Designing a minibinder against a DUF4376 domain-containing protein

The target is a DUF4376 domain-containing protein, and the sequence used here may cover just one of its domains.

Target sequence: MTVIRRDTAPADERVAAATAADDRAFRDVVNAERTRRLTLGVDVDIPGYGWVALEGREQDQRGILGLRIEAETRVGDADQTPFPFMDREDVAHSLTPAQMVALARLGQAWVQLVFAASWAIKAADPRPADPTDDALWPPNARRPV

The binder is a 63-residue minibinder that starts as: MIEEIAKEAIEVIKKSKTIDSAQEVVVKGVAKLRKSGDISDKEEIKEIAIELIDKVLEVFLNL

A model of the two together, with the target as the first chain:
């Protein structure tokens, strides 16, 4: 079976290939912007505790999911042993297990919103002219000054 | 039981696209493993939990 070169393809096959390439390039731009926004992170306000500066890189997302499971276990065991947590600004926190669950859920909710924005942008018709426009994304919120 | 937890959590994340719902499946599954007594080693249960998290997160990141 011989691989057919693109410059010999029928005109409708060339249009389909160019459309597919444009679609991939757009999705790559959206994914890169998503990664950039996740990397910038978010500040969250834990009820009864205060503000914590979260990182949102893939390894940070994995870490907070693991902490949530450990914290939920302590809540279920009525174990009040606090969790140390070092935030994005190098502030050390001491969180009750319930506060650690709250932190993880707030961080997960924000990550969810960022991914949902990326999915909406990819599905939009017509495409937004600038997929990096702040209006299309949830904020990288920062604690009030 | 571990495979069933992973399957359910992955089904939830694919259907709902909601990480919190999939994480709830993992939390409840791990609690059930602890209560069953089938695995008495706390470190082994922790390793299982980490593996479940990795599976769920990998699916979520590729949605």
């Amino acid at each position: 079976m011989t691989v057919i070169r693109r410059d010999t393809a029928p005109a409708d096959e060339r249009v389909a290939a160019a459309t597919a390439a444009d679609d991939r390039a757009f999705r790559d731009v959206v994914n890169a912007e998503r990664t950039r926004r996740l990397t910038l992170g978010v500040d969250v306000d834990i009820p009864g505790y205060g503000w914590v500066a979260l990182e949102g890189r893939e390894q940070d997302q994995r870490g907070i999911l693991g902490l949530r499971i450990e914290a939920e276990t302590r809540v279920g065991d009525a174990d009040q042993t606090p969790f140390p947590f070092m935030d994005r600004e190098d502030v050390a926190h001491s969180l009750t297990p319930a506060q650690m669950v709250a932190l993880a859920r707030l961080g997960q909710a924000w990550v969810q919103l960022v991914f949902a924005a990326s999915w909406a942008i990819k599905a939009a018709d017509p495409r937004p002219a600038d997929p990096t426009d702040d209006a299309l994304w949830p904020p990288n919120a920062r604690r009030p000054v | 039981m571990i495979e069933e937890i992973a399957k359910e959590a992955i089904e939830v994340i694919k259907k709902s696209k909601t990480i919190d719902s999939a994480q709830e499946v993992v939390v409840k599954g791990v609690a059930k493993l602890r209560k069953s007594g089938d695995i008495s080693d706390k470190e082994e249960i922790k390793e299982i939990a980490i593996e479940l998290i990795d599976k769920v997160l990998e699916v979520f990141l590729n949605l």

The target's site is helical. It combines hydrophobic residues (Leu65, Ile69, Phe115, Trp119) with arginines (Arg62, Arg68, Arg105), glutamates and glutamines. The binder meets it mainly through helices 2 and 3. All structures and binding outcomes here are computed, not measured. Each mutant is made from the best design so far and compared with it.

What does Asp20→Trp do in binder helix 2?

Result: Computed binding goes down sharply. Aspartate forms salt bridges with target Arg68 and Arg105, whereas tryptophan only rests against Arg105. A bulky neutral ring is probably a poor substitute for a negative charge here.

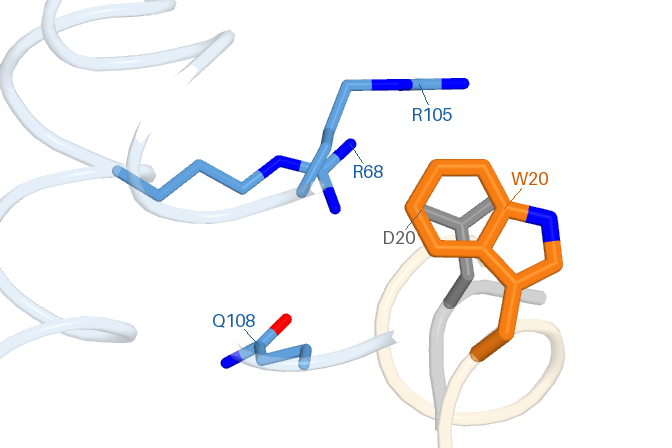
Asp20→Trp with target Arg68, Arg105 and Gln108; close-ups show the old side chain in gray, the new one in orange and target residues in blue. Each close-up shows one of several predicted models, with close polar atoms joined by dashes; the discussion ignores those that don't recur across predictions.

How does the binder fare with Val26→Ala in helix 2 and Leu63→Glu at its tail?

Result: The pair is predicted to be very harmful, and no reliable complex emerges. Val26 only grazes target Ile69, while Leu63 lies against target Trp119. Losing hydrophobic cover for that ring may matter, but the mutations cannot be judged separately.

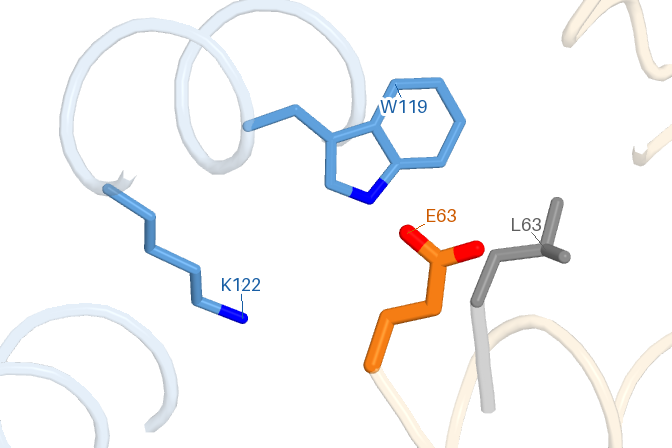
Leu63→Glu with target Trp119 and Lys122.

What happens with Asp20→Val?

Result: This mutant comes out behind in the prediction. Valine touches target Gln112 but gives up the salt bridges to Arg68 and Arg105. Since small and large neutral residues both lose, the missing charge is the likely cause.

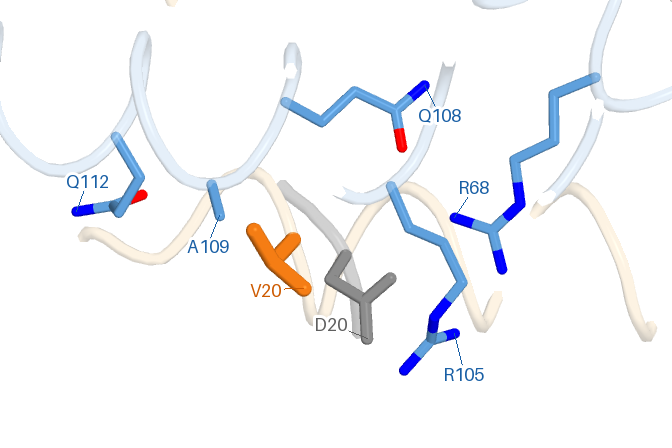
Asp20→Val with target Arg68, Arg105, Gln108 and Gln112.

What is the effect of Leu57→Ala in helix 3?

Result: Computed binding falls steeply, and the binder's placement becomes uncertain. Leucine nestles against target Gln61, Arg62 and Leu65, a space that alanine is probably too short to fill.

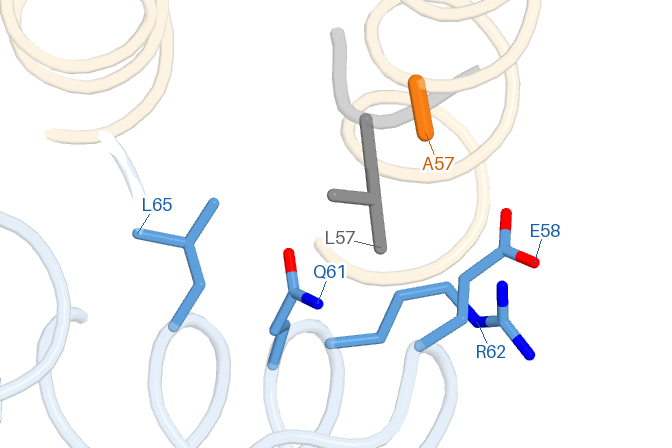
Leu57→Ala with target Gln61, Arg62 and Leu65.

What about Arg34→Met in helix 2?

Result: It comes out far behind in the prediction. Methionine keeps the contact with target Thr73 but cannot pair with target Asp77, and binder Lys46 loses its salt bridge to target Glu70. Charge pairing seems to help secure this edge.

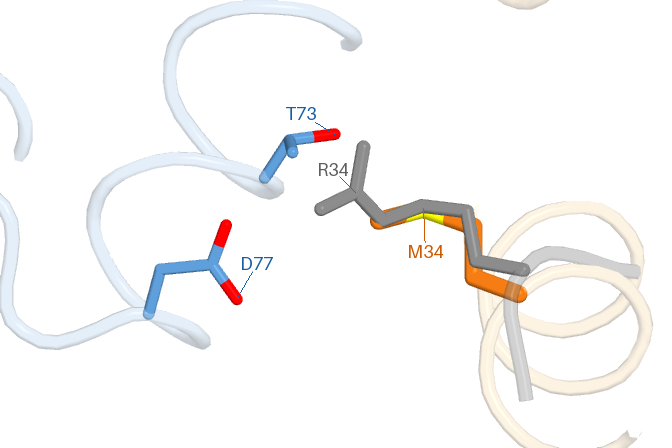
Binder Arg34→Met with target Thr73 and Asp77.

How do Glu24→Lys in helix 2 and Ile53→His in helix 3 work together?

Result: They are predicted to be very harmful, leaving no dependable binding arrangement. Glu24 pairs with target Arg68, though it also sits near the like-charged Glu72, and Ile53 covers target Leu65 and Ile69. Either reversing the charge or putting a polar ring on that greasy patch could be responsible.

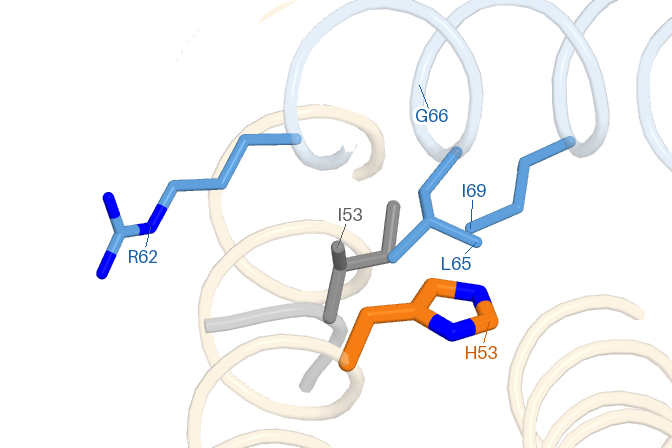
Ile53→His with target Arg62, Leu65 and Ile69.

What comes of Asp20→Glu and Val27→Ile in helix 2, with Leu61→Glu in helix 3?

Result: Computed binding goes up, and this becomes the best design so far. Glu20 preserves the salt bridges to target Arg68 and Arg105. The larger Ile27 reaches target Arg68 as well as Glu72, and binder Val30 now meets target Ile69. Glu61 still touches target Phe115, but trades packing against target Glu58 for a like-charge approach. Broader packing may outweigh that repulsion, though no one mutation can take the credit.

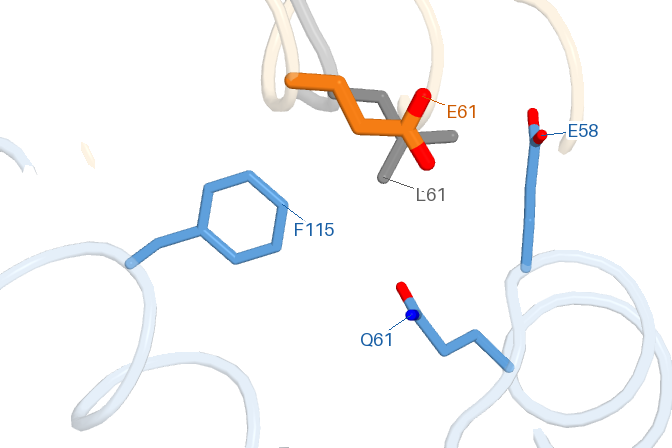
Leu61→Glu with target Glu58, Gln61 and Phe115.

What do Ile39→Gly in a loop and Ile50→Pro in helix 3 do?

Result: The mutant falls far behind in the prediction, with no trustworthy placement. Ile39 has no lasting target contact and Ile50 just brushes target Arg62, so lost contacts explain little. Flexible glycine and helix-breaking proline may unsettle the binder's own fold.

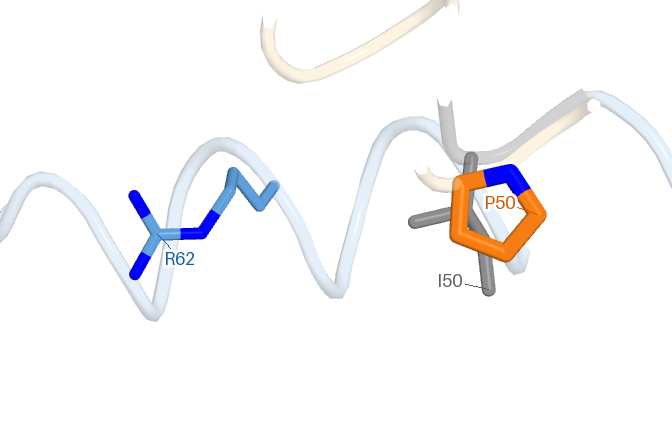
Ile50→Pro with target Arg62.

How does Ile53→Thr fare?

Result: It is predicted to be harmless, with no clear gain, and is not kept. Isoleucine touches target Arg62, Leu65 and Ile69, while threonine retains only Leu65. A new salt bridge from binder Glu61 to target Arg62 may compensate.

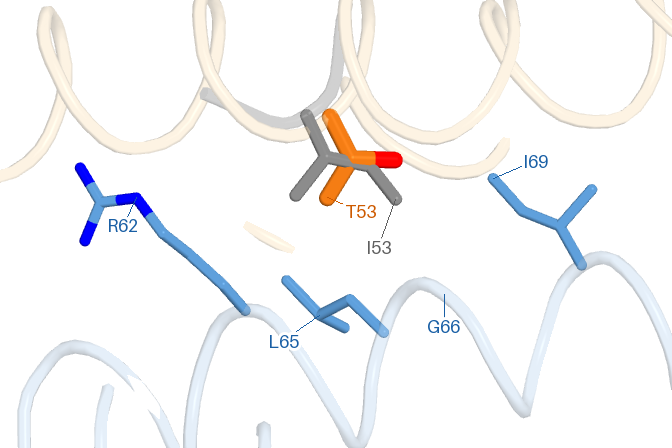
Ile53→Thr with target Arg62, Leu65 and Ile69.

What happens with Leu57→Met?

Result: Computed binding rises sharply, making this the best design so far. Methionine stays against target Arg62 and Leu65 but leaves Gln61. Elsewhere, binder Ile19 gains packing with target Gln112, and binder Glu61 pairs with target Arg62. Unlike alanine, methionine retains hydrophobic bulk, and its flexibility may let the surfaces settle together better than leucine allows.

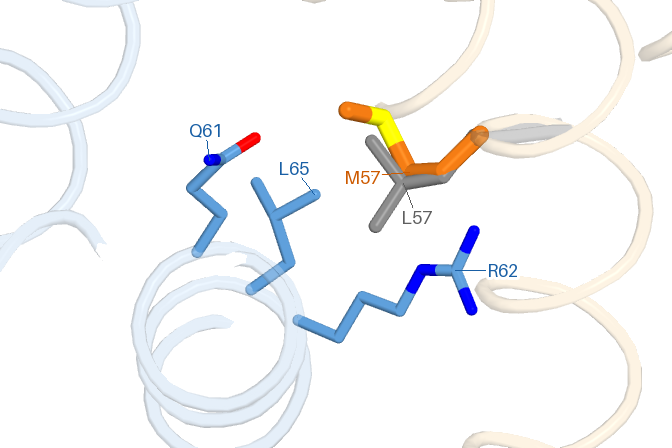
Leu57→Met with target Gln61, Arg62 and Leu65.

What about Ile53→Met and Phe60→Glu, both in helix 3?

Result: They are predicted to be very harmful. Met53 keeps only target Leu65. Phe60 lies against target Gln112, Phe115 and Trp119; glutamate still touches the rings, hydrogen-bonds to Trp119 and pairs with target Arg34. However, the binder shifts, and its Ile19 leaves target Leu65, Gln108 and Val111. Threonine showed that reduced contact at 53 is tolerable, so suspicion leans toward the charge placed on the aromatic patch.

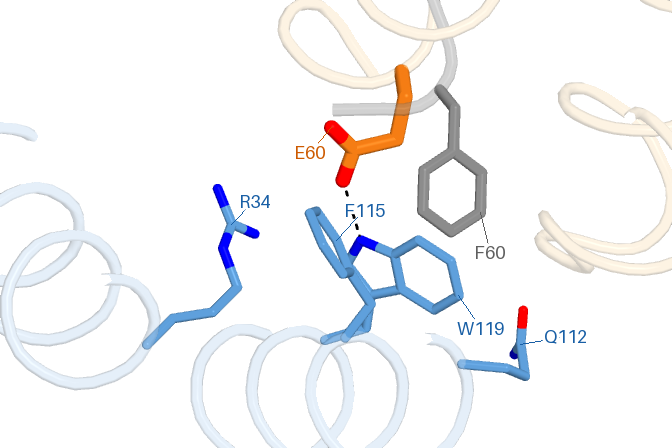
Phe60→Glu with target Arg34, Gln112, Phe115 and Trp119.

What does Lys17→Tyr do in the loop before helix 2?

Result: Computed binding drops a long way. Both residues touch target Trp119 and hydrogen-bond through their backbone to target Gln112, so local contacts do not explain it. The ring may displace its neighbors: binder Ile19 and Gln23 lose interactions with target Leu65, and Glu20 loses a hydrogen bond to target Gln108.

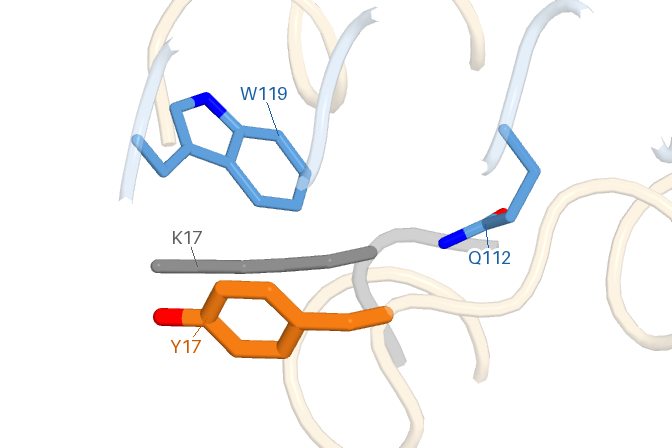
Lys17→Tyr with target Gln112 and Trp119.

How do Glu20→Lys and Arg34→His fare in helix 2?

Result: They come out far behind in the prediction, without a credible complex. Lysine puts a positive charge where glutamate paired with target Arg68 and Arg105, and histidine replaces the arginine that paired with target Asp77. Both plausibly spoil the charge match.

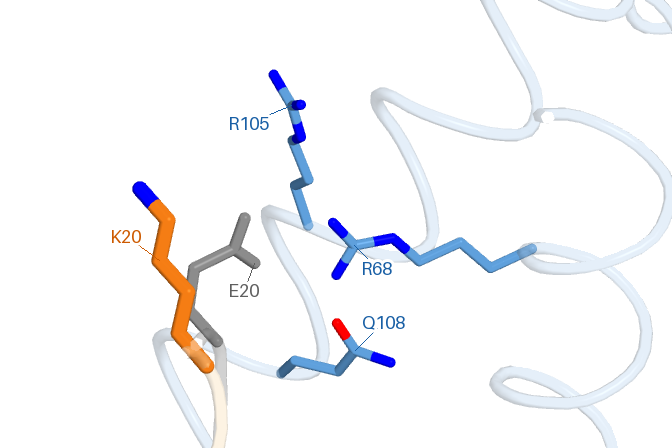
Glu20→Lys with target Arg68, Arg105 and Gln108.

What follows from Ile19→Tyr in helix 2, with Asp54→Glu and Phe60→Val in helix 3?

Result: The combination is predicted to be very harmful, and its position on the target is unresolved. Ile19 fits among target Leu65, Gln108, Val111 and Gln112, where tyrosine may be too large. Valine offers the target's aromatic patch less surface than Phe60, and lengthening Asp54 could disturb its salt bridge to target Arg62. Their separate effects are unknown.

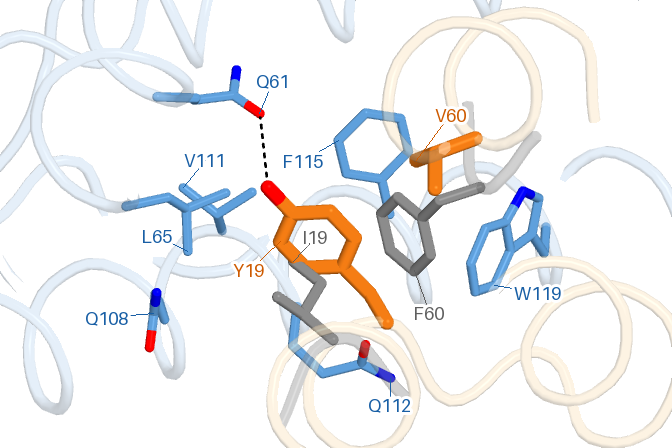
Ile19→Tyr and Phe60→Val with target Leu65, Val111, Gln112, Phe115 and Trp119.

What do Thr18→Tyr in the loop and Gln23→Glu in helix 2 bring?

Result: Computed binding goes down heavily. Tyr18 makes fuller contact with target Gln112, and Glu23 pairs with target Arg68. Yet glutamine's packing and hydrogen bond to the backbone of target Leu65 disappear, and binder Ile19 and Val30 lose target Leu65 and Ile69, respectively. The new interactions apparently cannot repay those losses.

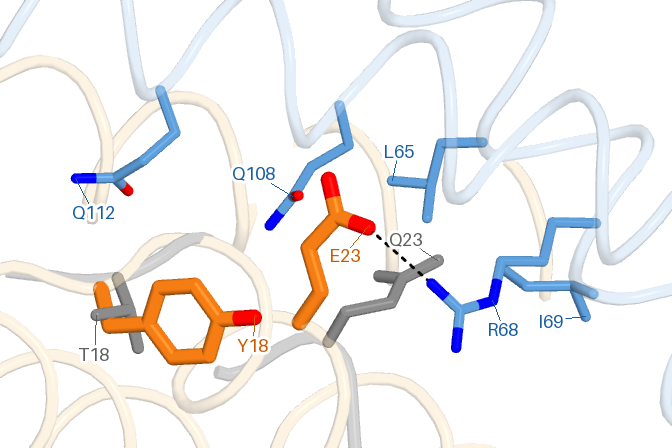
Gln23→Glu and Thr18→Tyr with target Leu65, Arg68 and Gln112.

What about Ile53→Leu with Asp54→Pro?

Result: This mutant comes out well behind in the prediction. Leu53 trades target Ile69 for Gln61, while Pro54 touches target Arg62 without aspartate's salt bridge. Proline may also distort helix 3, though its effect is not isolated.

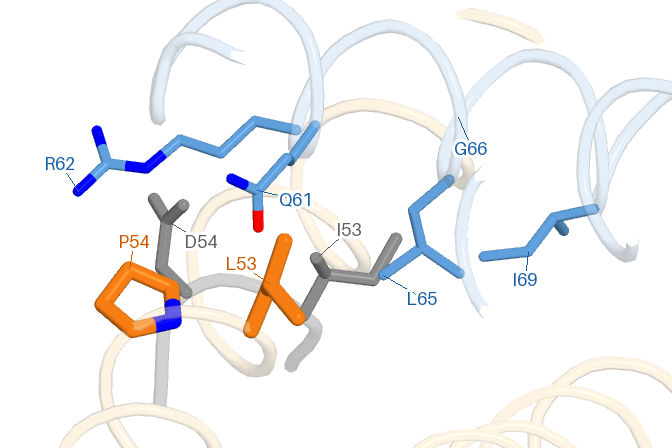
Ile53→Leu and Asp54→Pro with target Gln61, Arg62, Leu65 and Ile69.

What happens with Gln23→Met in helix 2 and Glu58→Asp in helix 3?

Result: The pair is predicted to be helpful and becomes the best design so far. Met23 gives up glutamine's hydrogen bond and its contact with target Arg68, but lies across target Leu65 and Ile69. Binder Glu58 hardly reached target Arg62, whereas Asp58 forms a salt bridge with it, despite nearing the target's own Glu58. Hydrophobic cover, charge pairing or both could explain the gain.

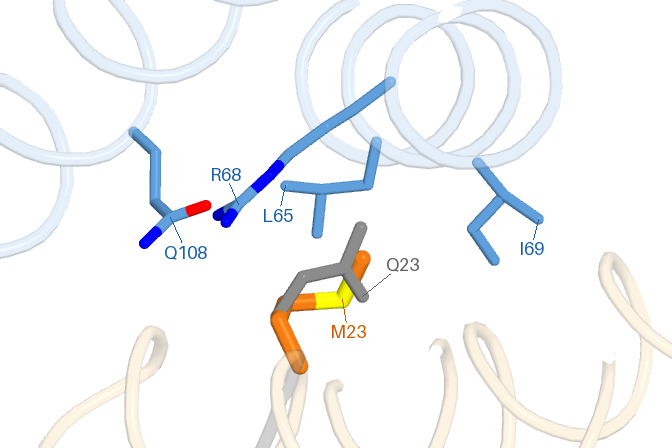
Gln23→Met with target Leu65, Arg68 and Ile69.

How does Glu61→Val fare?

Result: It is predicted to be harmless, leaving things about level, and is not kept. Valine still touches target Phe115 but sheds both the salt bridge to target Arg62 and the repulsion from target Glu58. Those effects may cancel.

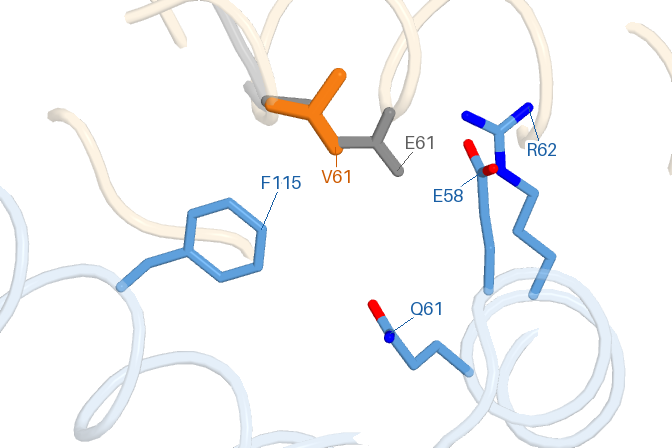
Glu61→Val with target Glu58, Arg62 and Phe115.

What do Glu20→Ile and Asp54→Ala do together?

Result: Computed binding declines steeply. Ile20 merely leans on target Gln108, and Ala54 scarcely reaches target Arg62, so both lose their salt bridges. Binder Glu24 steps in to pair with target Arg68 and Arg105, apparently not enough, while binder Lys17 and Phe60 lose their hold on target Gln112.

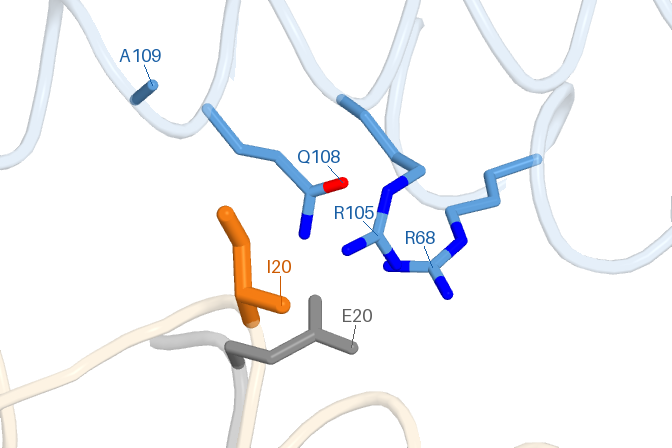
Glu20→Ile with target Arg68, Arg105 and Gln108.

The best design overall carries Asp20→Glu, Gln23→Met, Val27→Ile, Leu57→Met, Glu58→Asp and Leu61→Glu. It comes out far ahead of the start in the prediction, with a confidently modelled interface.

Final sequence: MIEEIAKEAIEVIKKSKTIESAMEVVIKGVAKLRKSGDISDKEEIKEIAIELIDKVMDVFENL

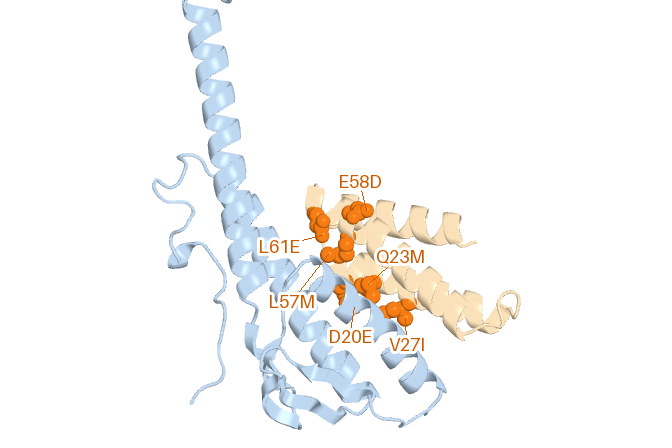
The whole final complex, with the target in pale blue, the binder in pale orange and side chains that differ from the start as orange spheres.

The predictions favor a hydrophobic center over target Leu65 and Ile69, supplied by binder Ile19, Met23, Val30, Ile53 and Met57. Methionine at 57 is the clearest individual gain. They also favor an acid at binder position 20 facing target Arg68 and Arg105, and acids at 54 and 58 facing target Arg62, although support for the latter comes only from combined mutations. Binder Phe60 and Leu63 cover the target's aromatic patch and seem worth keeping, as do binder Lys17 and Arg34. Position 53 tolerates threonine, and 61 takes glutamate or valine.

The predictions argue against a neutral or positive residue at 20, alanine at 57, tyrosine at 17 and methionine at 34. Less certainly, they discourage proline in helix 3, a bulky ring at 19, and acids at 23, 60 or 63.